# A nanobody at the loop-and-helix surface of a viral DUF559 protein

The nanobody covered a surface of its target, a viral DUF559 domain-containing protein, where several loops lie beside the end of a helix. The patch offered leucine and proline side chains, aromatic rings and scattered polar groups. All structures and effects on binding described here were computed rather than measured, and may be mistaken.

Target sequence: MAAKLSNVGQALQLLGFSYVTEHKFHPVRHWRFDYALPQLGIAIEYEGLYSKKSRHTSIKGFREDCRKYNEAALLGWVVIRVTNDMLKSGEVLDYLKKIQNVE

Starting nanobody: QVQLVESGGGLVQAGGSLRLSCAASESTLSSYNMGWFRQAPGPEREFVATITKSGGTAYYRNSVKGRFTISRDNAKNTVYLQMNNMKPEDTAVYYCAAIRYGGNIGAEYYDYWGQGTQVTVSS

This is the structural model for those sequences.
């Protein structure tokens, strides 16, 4: 099924996940996850690449994201990264369904 | 079901040390990421430290880094908080908490909590 999704939150709602947005996970840094399932230790980050001024498209922004994801991994988080293509195609649902089956 | 019991609190002079313990009954702590939180007068429990279930990674609130050490002894089913060079601002009720997945600084996400132990640092 290729559901039309405007954001990751809609995908989470469609599959019945309890989630939070802008989830602070680090004791010092101001890092937040776009979406998180804290009960499962899973985060979902939306990777938007539409603007050359975006921190996602700069070398500095990329390095900072690497630090963020490394620290998240060391804290025991599983971070799923979702691109616009994965959202529009419905591919994001395939990854989220696998979360439901790991329990 | 995890039942957590803290011990080791008390009165200490500024610059002194205390070691808190958190023991579990009925379940092994090796399946849980563990955290220490504290509550001074005010509305919120403040993150202090966390240690992963593997014991390989620990994180600290910046104000306690270098002074406090979280550790775990899975054979004794116990988590510790060694508090050195204590300051009056460390005065609080200290809580041990457990969560199965992902280290978290948000107290509201922890599933299991102890009853707390009072720590008072006098000048």
């Amino acid at each position: 099924m290729a559901a039309k999704l405007s954001n990751v939150g809609q995908a989470l709602q469609l599959l019945g996940f309890s989630y939070v947005t802008e989830h602070k996970f680090h004791p010092v840094r101001h890092w937040r996850f776009d979406y998180a399932l804290p009960q499962l230790g899973i985060a979902i980050e939306y990777e938007g690449l539409y603007s050359k001024k975006s921190r996602h498209t700069s070398i500095k922004g990329f390095r900072e994201d690497c630090r963020k994801y490394n620290e998240a991994a060391l804290l025991g988080w599983v971070v799923i990264r979702v691109t616009n293509d994965m959202l529009k195609s419905g591919e994001v649902l395939d990854y989220l369904k696998k979360i439901q089956n790991v329990e | 079901q995890v039942q957590l019991v803290e011990s080791g609190g008390g009165l200490v002079q500024a610059g002194g040390s205390l070691r808190l313990s958190c023991a579990a009954s009925e379940s092994t702590l090796s399946s849980y990421n563990m955290g220490w939180f504290r509550q001074a007068p005010g509305p919120e429990r403040e993150f202090v430290a966390t240690i992963t279930k593997s014991g390989g990674t620990a994180y600290y609130r910046n104000s306690v880094k270098g002074r406090f050490t979280i550790s775990r002894d899975n054979a004794k089913n116990t988590v510790y908080l060694q508090m050195n060079n204590m300051k009056p601002e460390d005065t609080a009720v200290y809580y041990c908490a457990a969560i199965r997945y992902g280290g978290n600084i948000g107290a509201e996400y922890y599933d299991y909590w102890g009853q707390g132990t009072q720590v008072t640092v006098s000048s």

Residues are numbered sequentially along each chain, without an antibody numbering scheme. In the starting model, the binder's CDR2 lay against the target's helical L74 and L75, and framework residue F47 met target P27. CDR3 reached across the target's H23–P27 loop, P38, L40 and W77. Each mutant was compared with the template, meaning the best design up to that point.

## 1. Mutant T52V, Y59L, N104E, Y109W

Together, T52V, Y59L, N104E and Y109W were predicted to be advantageous. In CDR2, V52 kept threonine's contact with target L75 while replacing a hydroxyl with a methyl group. L59 gave up tyrosine's hydrogen bond to target E71, but stayed against P27 and L75 and added H26. The binder's unchanged T57 also came to rest on target L75.

In CDR3, E104 preserved the hydrogen bond to target H23 and added packing against W77. The larger ring of W109 extended from target H23 and P38 to V20. A closer fit to nonpolar surface was a plausible source of the gain, although no single mutation could be credited. This mutant became the template.

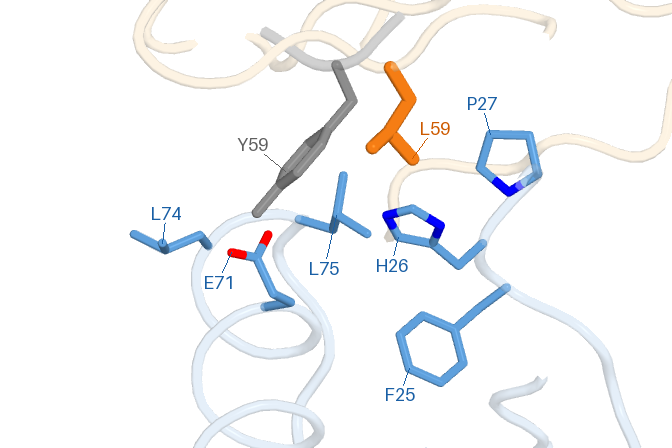
Y59L near target H26, P27, E71 and L75, with the old side chain in gray, the new one in orange and target residues in blue. Each close-up shows one of several predicted models, with close polar atoms joined by dashes; the text counts only contacts that most of the models share.

## 2. Mutant R100F

R100F was predicted to be severely damaging. The arginine, in CDR3, had made no lasting contact with the target, yet with phenylalanine the nanobody could not be placed reliably. The contacts did not explain this, though trading a charged side chain for a hydrophobic ring may have disturbed the loop. The mutation was discarded.

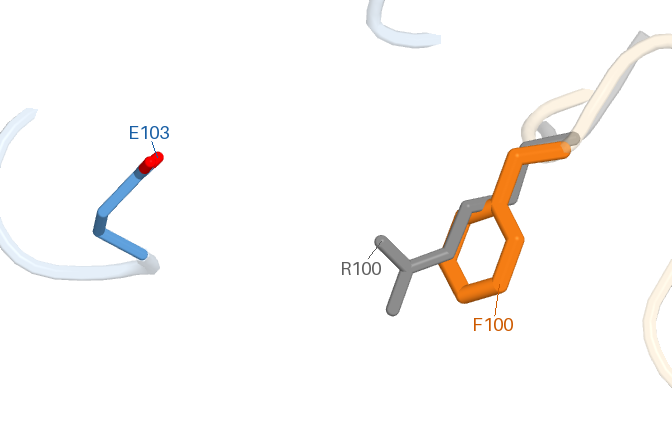
R100F on the binder, shown with target E103.

## 3. Mutant E104L

The prediction for E104L was also strongly damaging. The binder's glutamate had hydrogen-bonded to target H23 and leaned on W77, whereas the leucine mutant had no dependable binding geometry. Leucine could in principle lie against a tryptophan, but its side chain cannot form a hydrogen bond. This suggested that the polar link to H23 mattered, and E104 was kept.

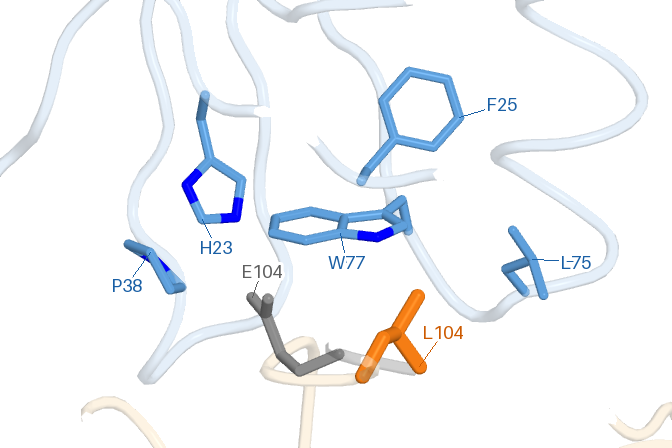
E104L beside target H23, F25 and W77.

## 4. Mutant E104R

Reversing the charge with E104R was predicted to be highly damaging. No convincing complex emerged to replace the glutamate's contacts with target H23 and W77. Arginine is longer and donates hydrogen bonds, while glutamate and the original asparagine both carry an oxygen that can accept one. Polarity alone therefore seemed insufficient, and the template stood.

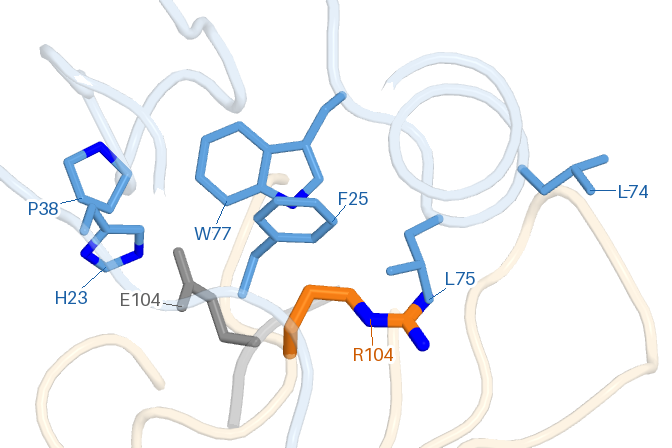
E104R laid onto the earlier design's pose, near target H23, F25 and W77.

## 5. Mutant E104Q, W109S

The CDR3 pair E104Q and W109S was predicted to be very damaging and was dropped. The binder's placement became uncertain after changes to two residues that had both touched target H23. Glutamine retained hydrogen-bonding capacity without the charge, while serine was far too small to span target V20, H23 and P38 as tryptophan had. Because they changed together, glutamine could not be judged by itself.

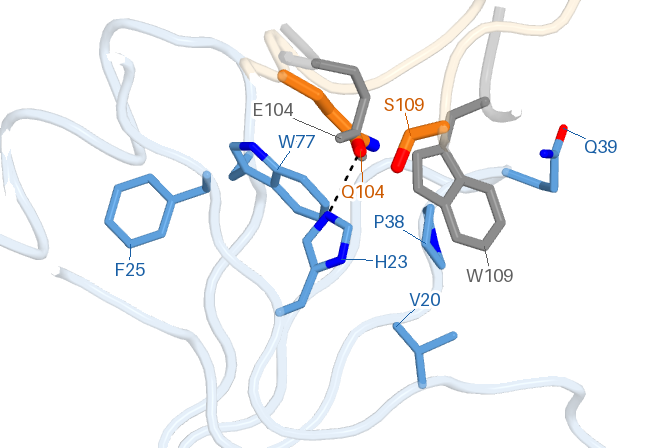
E104Q and W109S around target V20, H23, P38 and W77.

## 6. Mutant L59Y, Y101K

Combining L59Y with Y101K was predicted to be severely damaging. In the template, L59 had fitted against target H26, P27 and L75, and Y101 in CDR3 had lain on Q39 and L40. The mutant had no well-defined position on the target. Lysine brought a charge to a leucine contact and tyrosine added bulk to CDR2, so either might have contributed. Neither was retained.

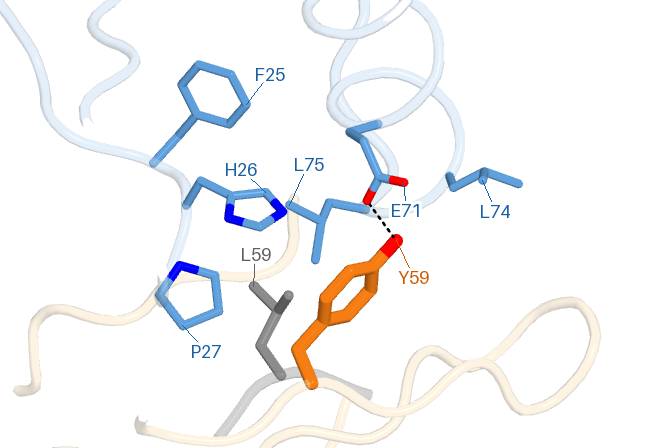
L59Y among target H26, P27, E71 and L75.

## 7. Mutant W109L

On its own, W109L was predicted to be strongly damaging. The indole had covered target V20, H23 and P38, and without it no reliable complex was modelled. Leucine is hydrophobic too, but short and branched, so this shallow-looking contact probably depended on reach and a broad face as well as on nonpolar character. W109 remained in the template.

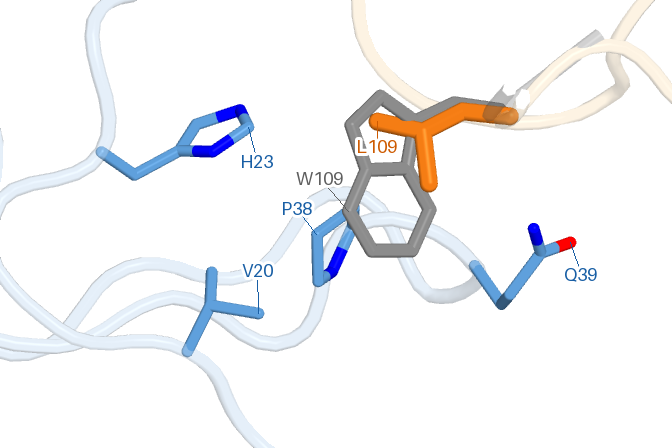
W109L facing target V20, H23 and P38.

## 8. Mutant Y101F, D111E

Y101F and D111E, both in CDR3, were jointly predicted to be advantageous. F101 lay against target Q39 and L40, just as tyrosine had. D111 had only grazed target Q39, and E111 made no persistent contact. Removing a hydroxyl near a leucine may have eased burial of the ring, but the contacts showed no clear cause and the two effects were not separated. Both mutations entered the template.

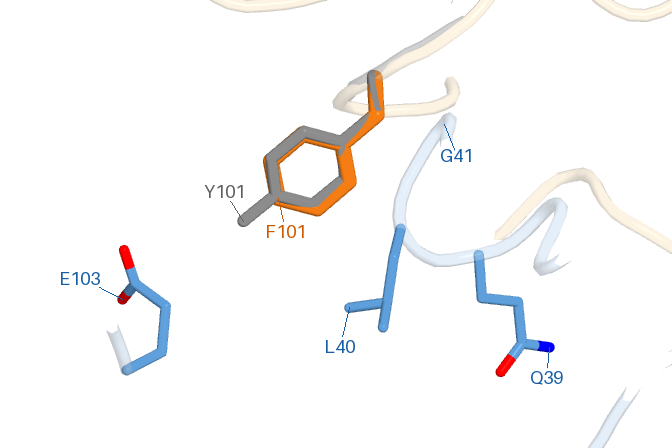
Y101F next to target Q39, L40 and G41.

## 9. Mutant L59Y, F101Y

Restoring both original tyrosines with L59Y and F101Y was predicted to be highly damaging. Y101 kept the contacts with target Q39 and L40. Y59 retained target H26, P27 and L75 and recovered its hydrogen bond to E71, but the binder's T57 lost its packing on L75. The larger ring may have shifted CDR2 on the helix, although the change at 101 could also have contributed. The regained hydrogen bond did not rescue the mutant, and the template was unchanged.

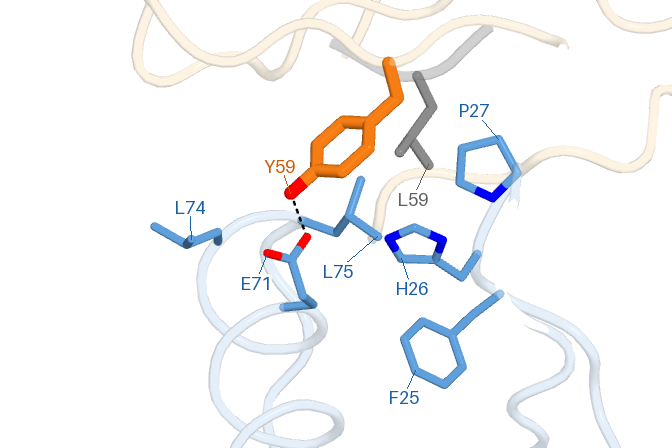
L59Y with target H26, P27, E71, L74 and L75.

## 10. Mutant L59W

A large damaging effect was predicted for L59W. Tryptophan kept leucine's partners, extended to target E71 and L74, and hydrogen-bonded to H26 and E71. As with tyrosine, however, the binder's T57 no longer packed on target L75. This single mutation supported the inference that a bulky ring here unsettled the neighboring fit, even while making more contacts of its own. L59 was kept.

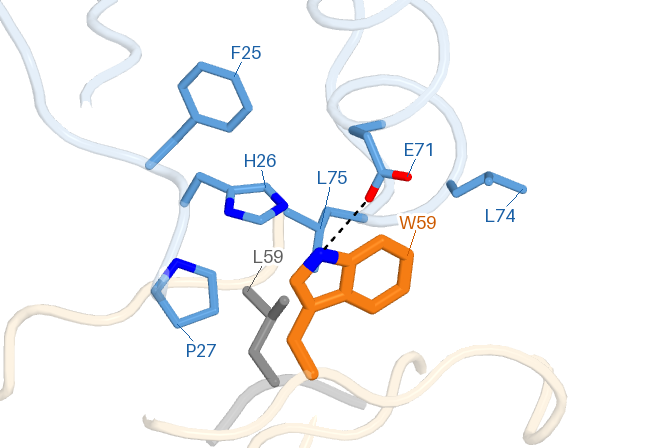
L59W between target H26 and P27 and target E71, L74 and L75.

## 11. Mutant N33Y

N33Y, in CDR1, was predicted to be very damaging. The asparagine had just brushed target L75, and the tyrosine mutant found no reliable placement. A marginal contact did not necessarily mean spare room, and the ring may have crowded the target or adjacent binder loops. The template retained N33.

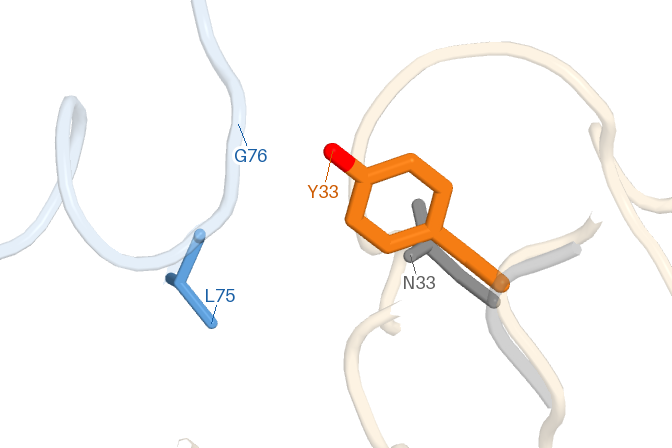
N33Y near target L75 and G76.

## 12. Mutant N33K, T57V

For N33K with T57V, the predicted effect was severely damaging. Both original residues had been near target L75, N33 marginally and T57 packed against it, but the mutant's binding geometry was unresolved. Lysine introduced length and charge near a nonpolar side chain, while valine kept threonine's shape without its hydroxyl. Their contributions could not be separated, and both were rejected.

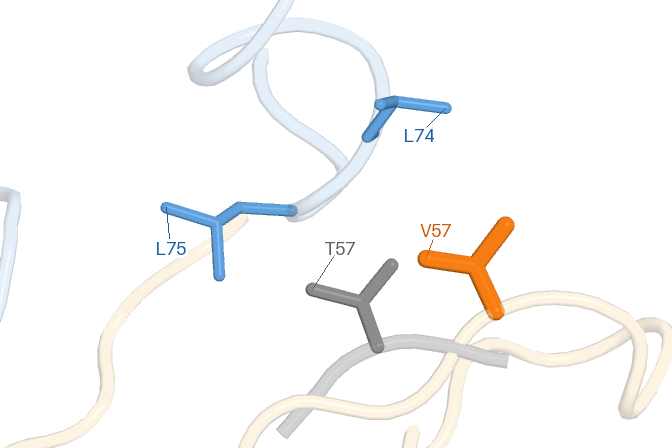
T57V beside target L74 and L75.

## 13. Mutant T57P, G103N

T57P and G103N together were predicted to be strongly damaging. The binder's T57 had packed on target L75, while its G103 had formed a backbone-to-backbone hydrogen bond with L75 and another backbone hydrogen bond to W77. No trustworthy complex was obtained for the mutant. Proline restricts the backbone, and asparagine adds a side chain where glycine allowed close approach, so either could have spoiled the fit. The template stood.

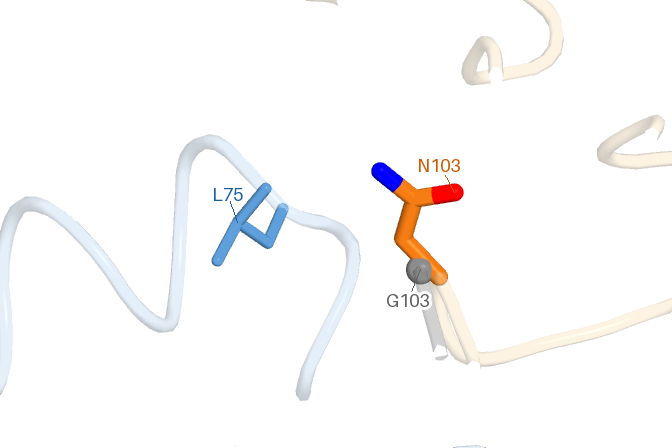
G103N on the binder, shown with target L75.

## 14. Mutant V52W, L59V, F101L, I105N

The combination of V52W, L59V, F101L and I105N was predicted to be highly damaging and was not adopted. It left the nanobody without a settled position. Tryptophan added bulk where V52 had met target L75, valine shortened the reach toward H26 and P27, and leucine removed the ring on Q39 and L40. Asparagine put a polar amide where I105 had lain along target K24–P27. With so much packing altered, no single cause could be assigned.

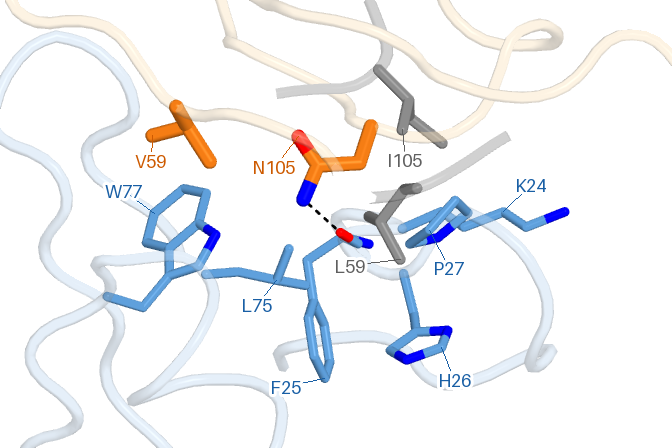
I105N and L59V near target K24, F25, H26, P27 and L75.

## 15. Mutant G102T

G102T, in CDR3, was predicted to be advantageous. Glycine had only skimmed target G41, L75, G76 and W77, whereas threonine packed against G41, G76 and W77. The binder's F101 also gained contact with target G41. In exchange, binder G103 lost its hydrogen bond to target W77, and E104 lost its packing there. A small branched side chain apparently filled space beside the target's glycines well enough to outweigh these losses. The mutant became the template.

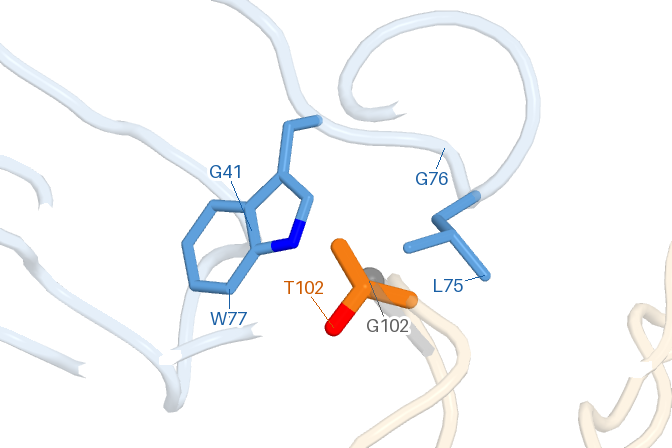
G102T against target G41, G76 and W77.

## 16. Mutant W109M

W109M was predicted to be damaging. Methionine still lay on target H23 and P38 but no longer reached V20. The loss was milder than with leucine, perhaps because methionine is longer and more flexible, though the templates also differed. The result again favored a broad side chain, and W109 was kept.

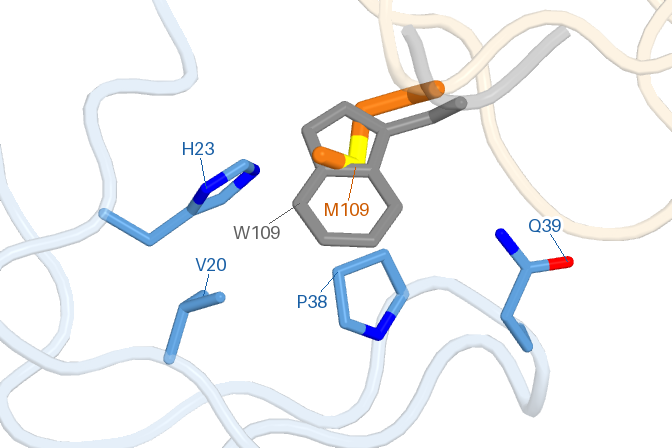
W109M facing target V20, H23 and P38.

## The final design and the target's preferences

The best design was mutant 15, carrying T52V, Y59L, Y101F, G102T, N104E, Y109W and D111E. It was predicted to be greatly advantageous relative to the starting nanobody, although confidence in its modelled interface was moderate.

Final nanobody: QVQLVESGGGLVQAGGSLRLSCAASESTLSSYNMGWFRQAPGPEREFVATIVKSGGTALYRNSVKGRFTISRDNAKNTVYLQMNNMKPEDTAVYYCAAIRFTGEIGAEWYEYWGQGTQVTVSS

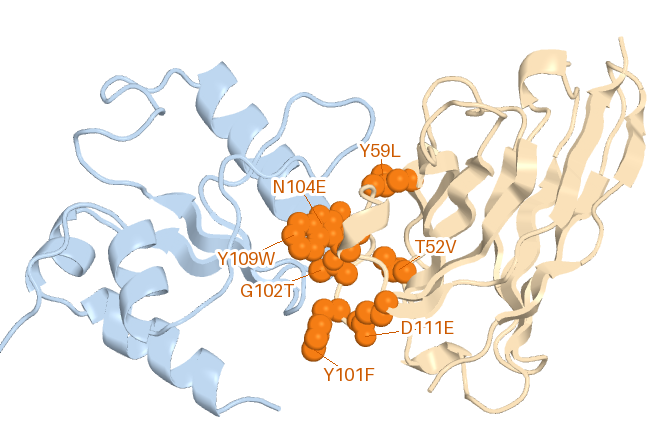
The final complex, with the target in pale blue, the binder in pale orange and side chains that differ from the start as orange spheres.

Around target L75, the predictions favored compact CDR2 side chains: V52, L59 and T57, which in the final model also hydrogen-bonded to the backbone of target L74. The binder's I105 lay along target K24–P27, with framework F47 on P27 and N62 on V28, though none of these three was varied alone.

In CDR3, the predictions favored a nonpolar ring at 101 over target Q39–G41 and a small branched residue at 102 against G41, G76 and W77. The best designs kept glycine at 103 for a backbone hydrogen bond to target L75. They also had a hydrogen-bond acceptor, glutamate, at 104 for target H23, and a broad tryptophan at 109 across V20, H23 and P38.

The predictions disfavored large rings at binder positions 33 and 59, leucine or arginine at 104, smaller side chains at 109, and phenylalanine in place of R100. On this surface, they favored close packing of neighboring residues over extra hydrogen bonds gained with a bulkier side chain.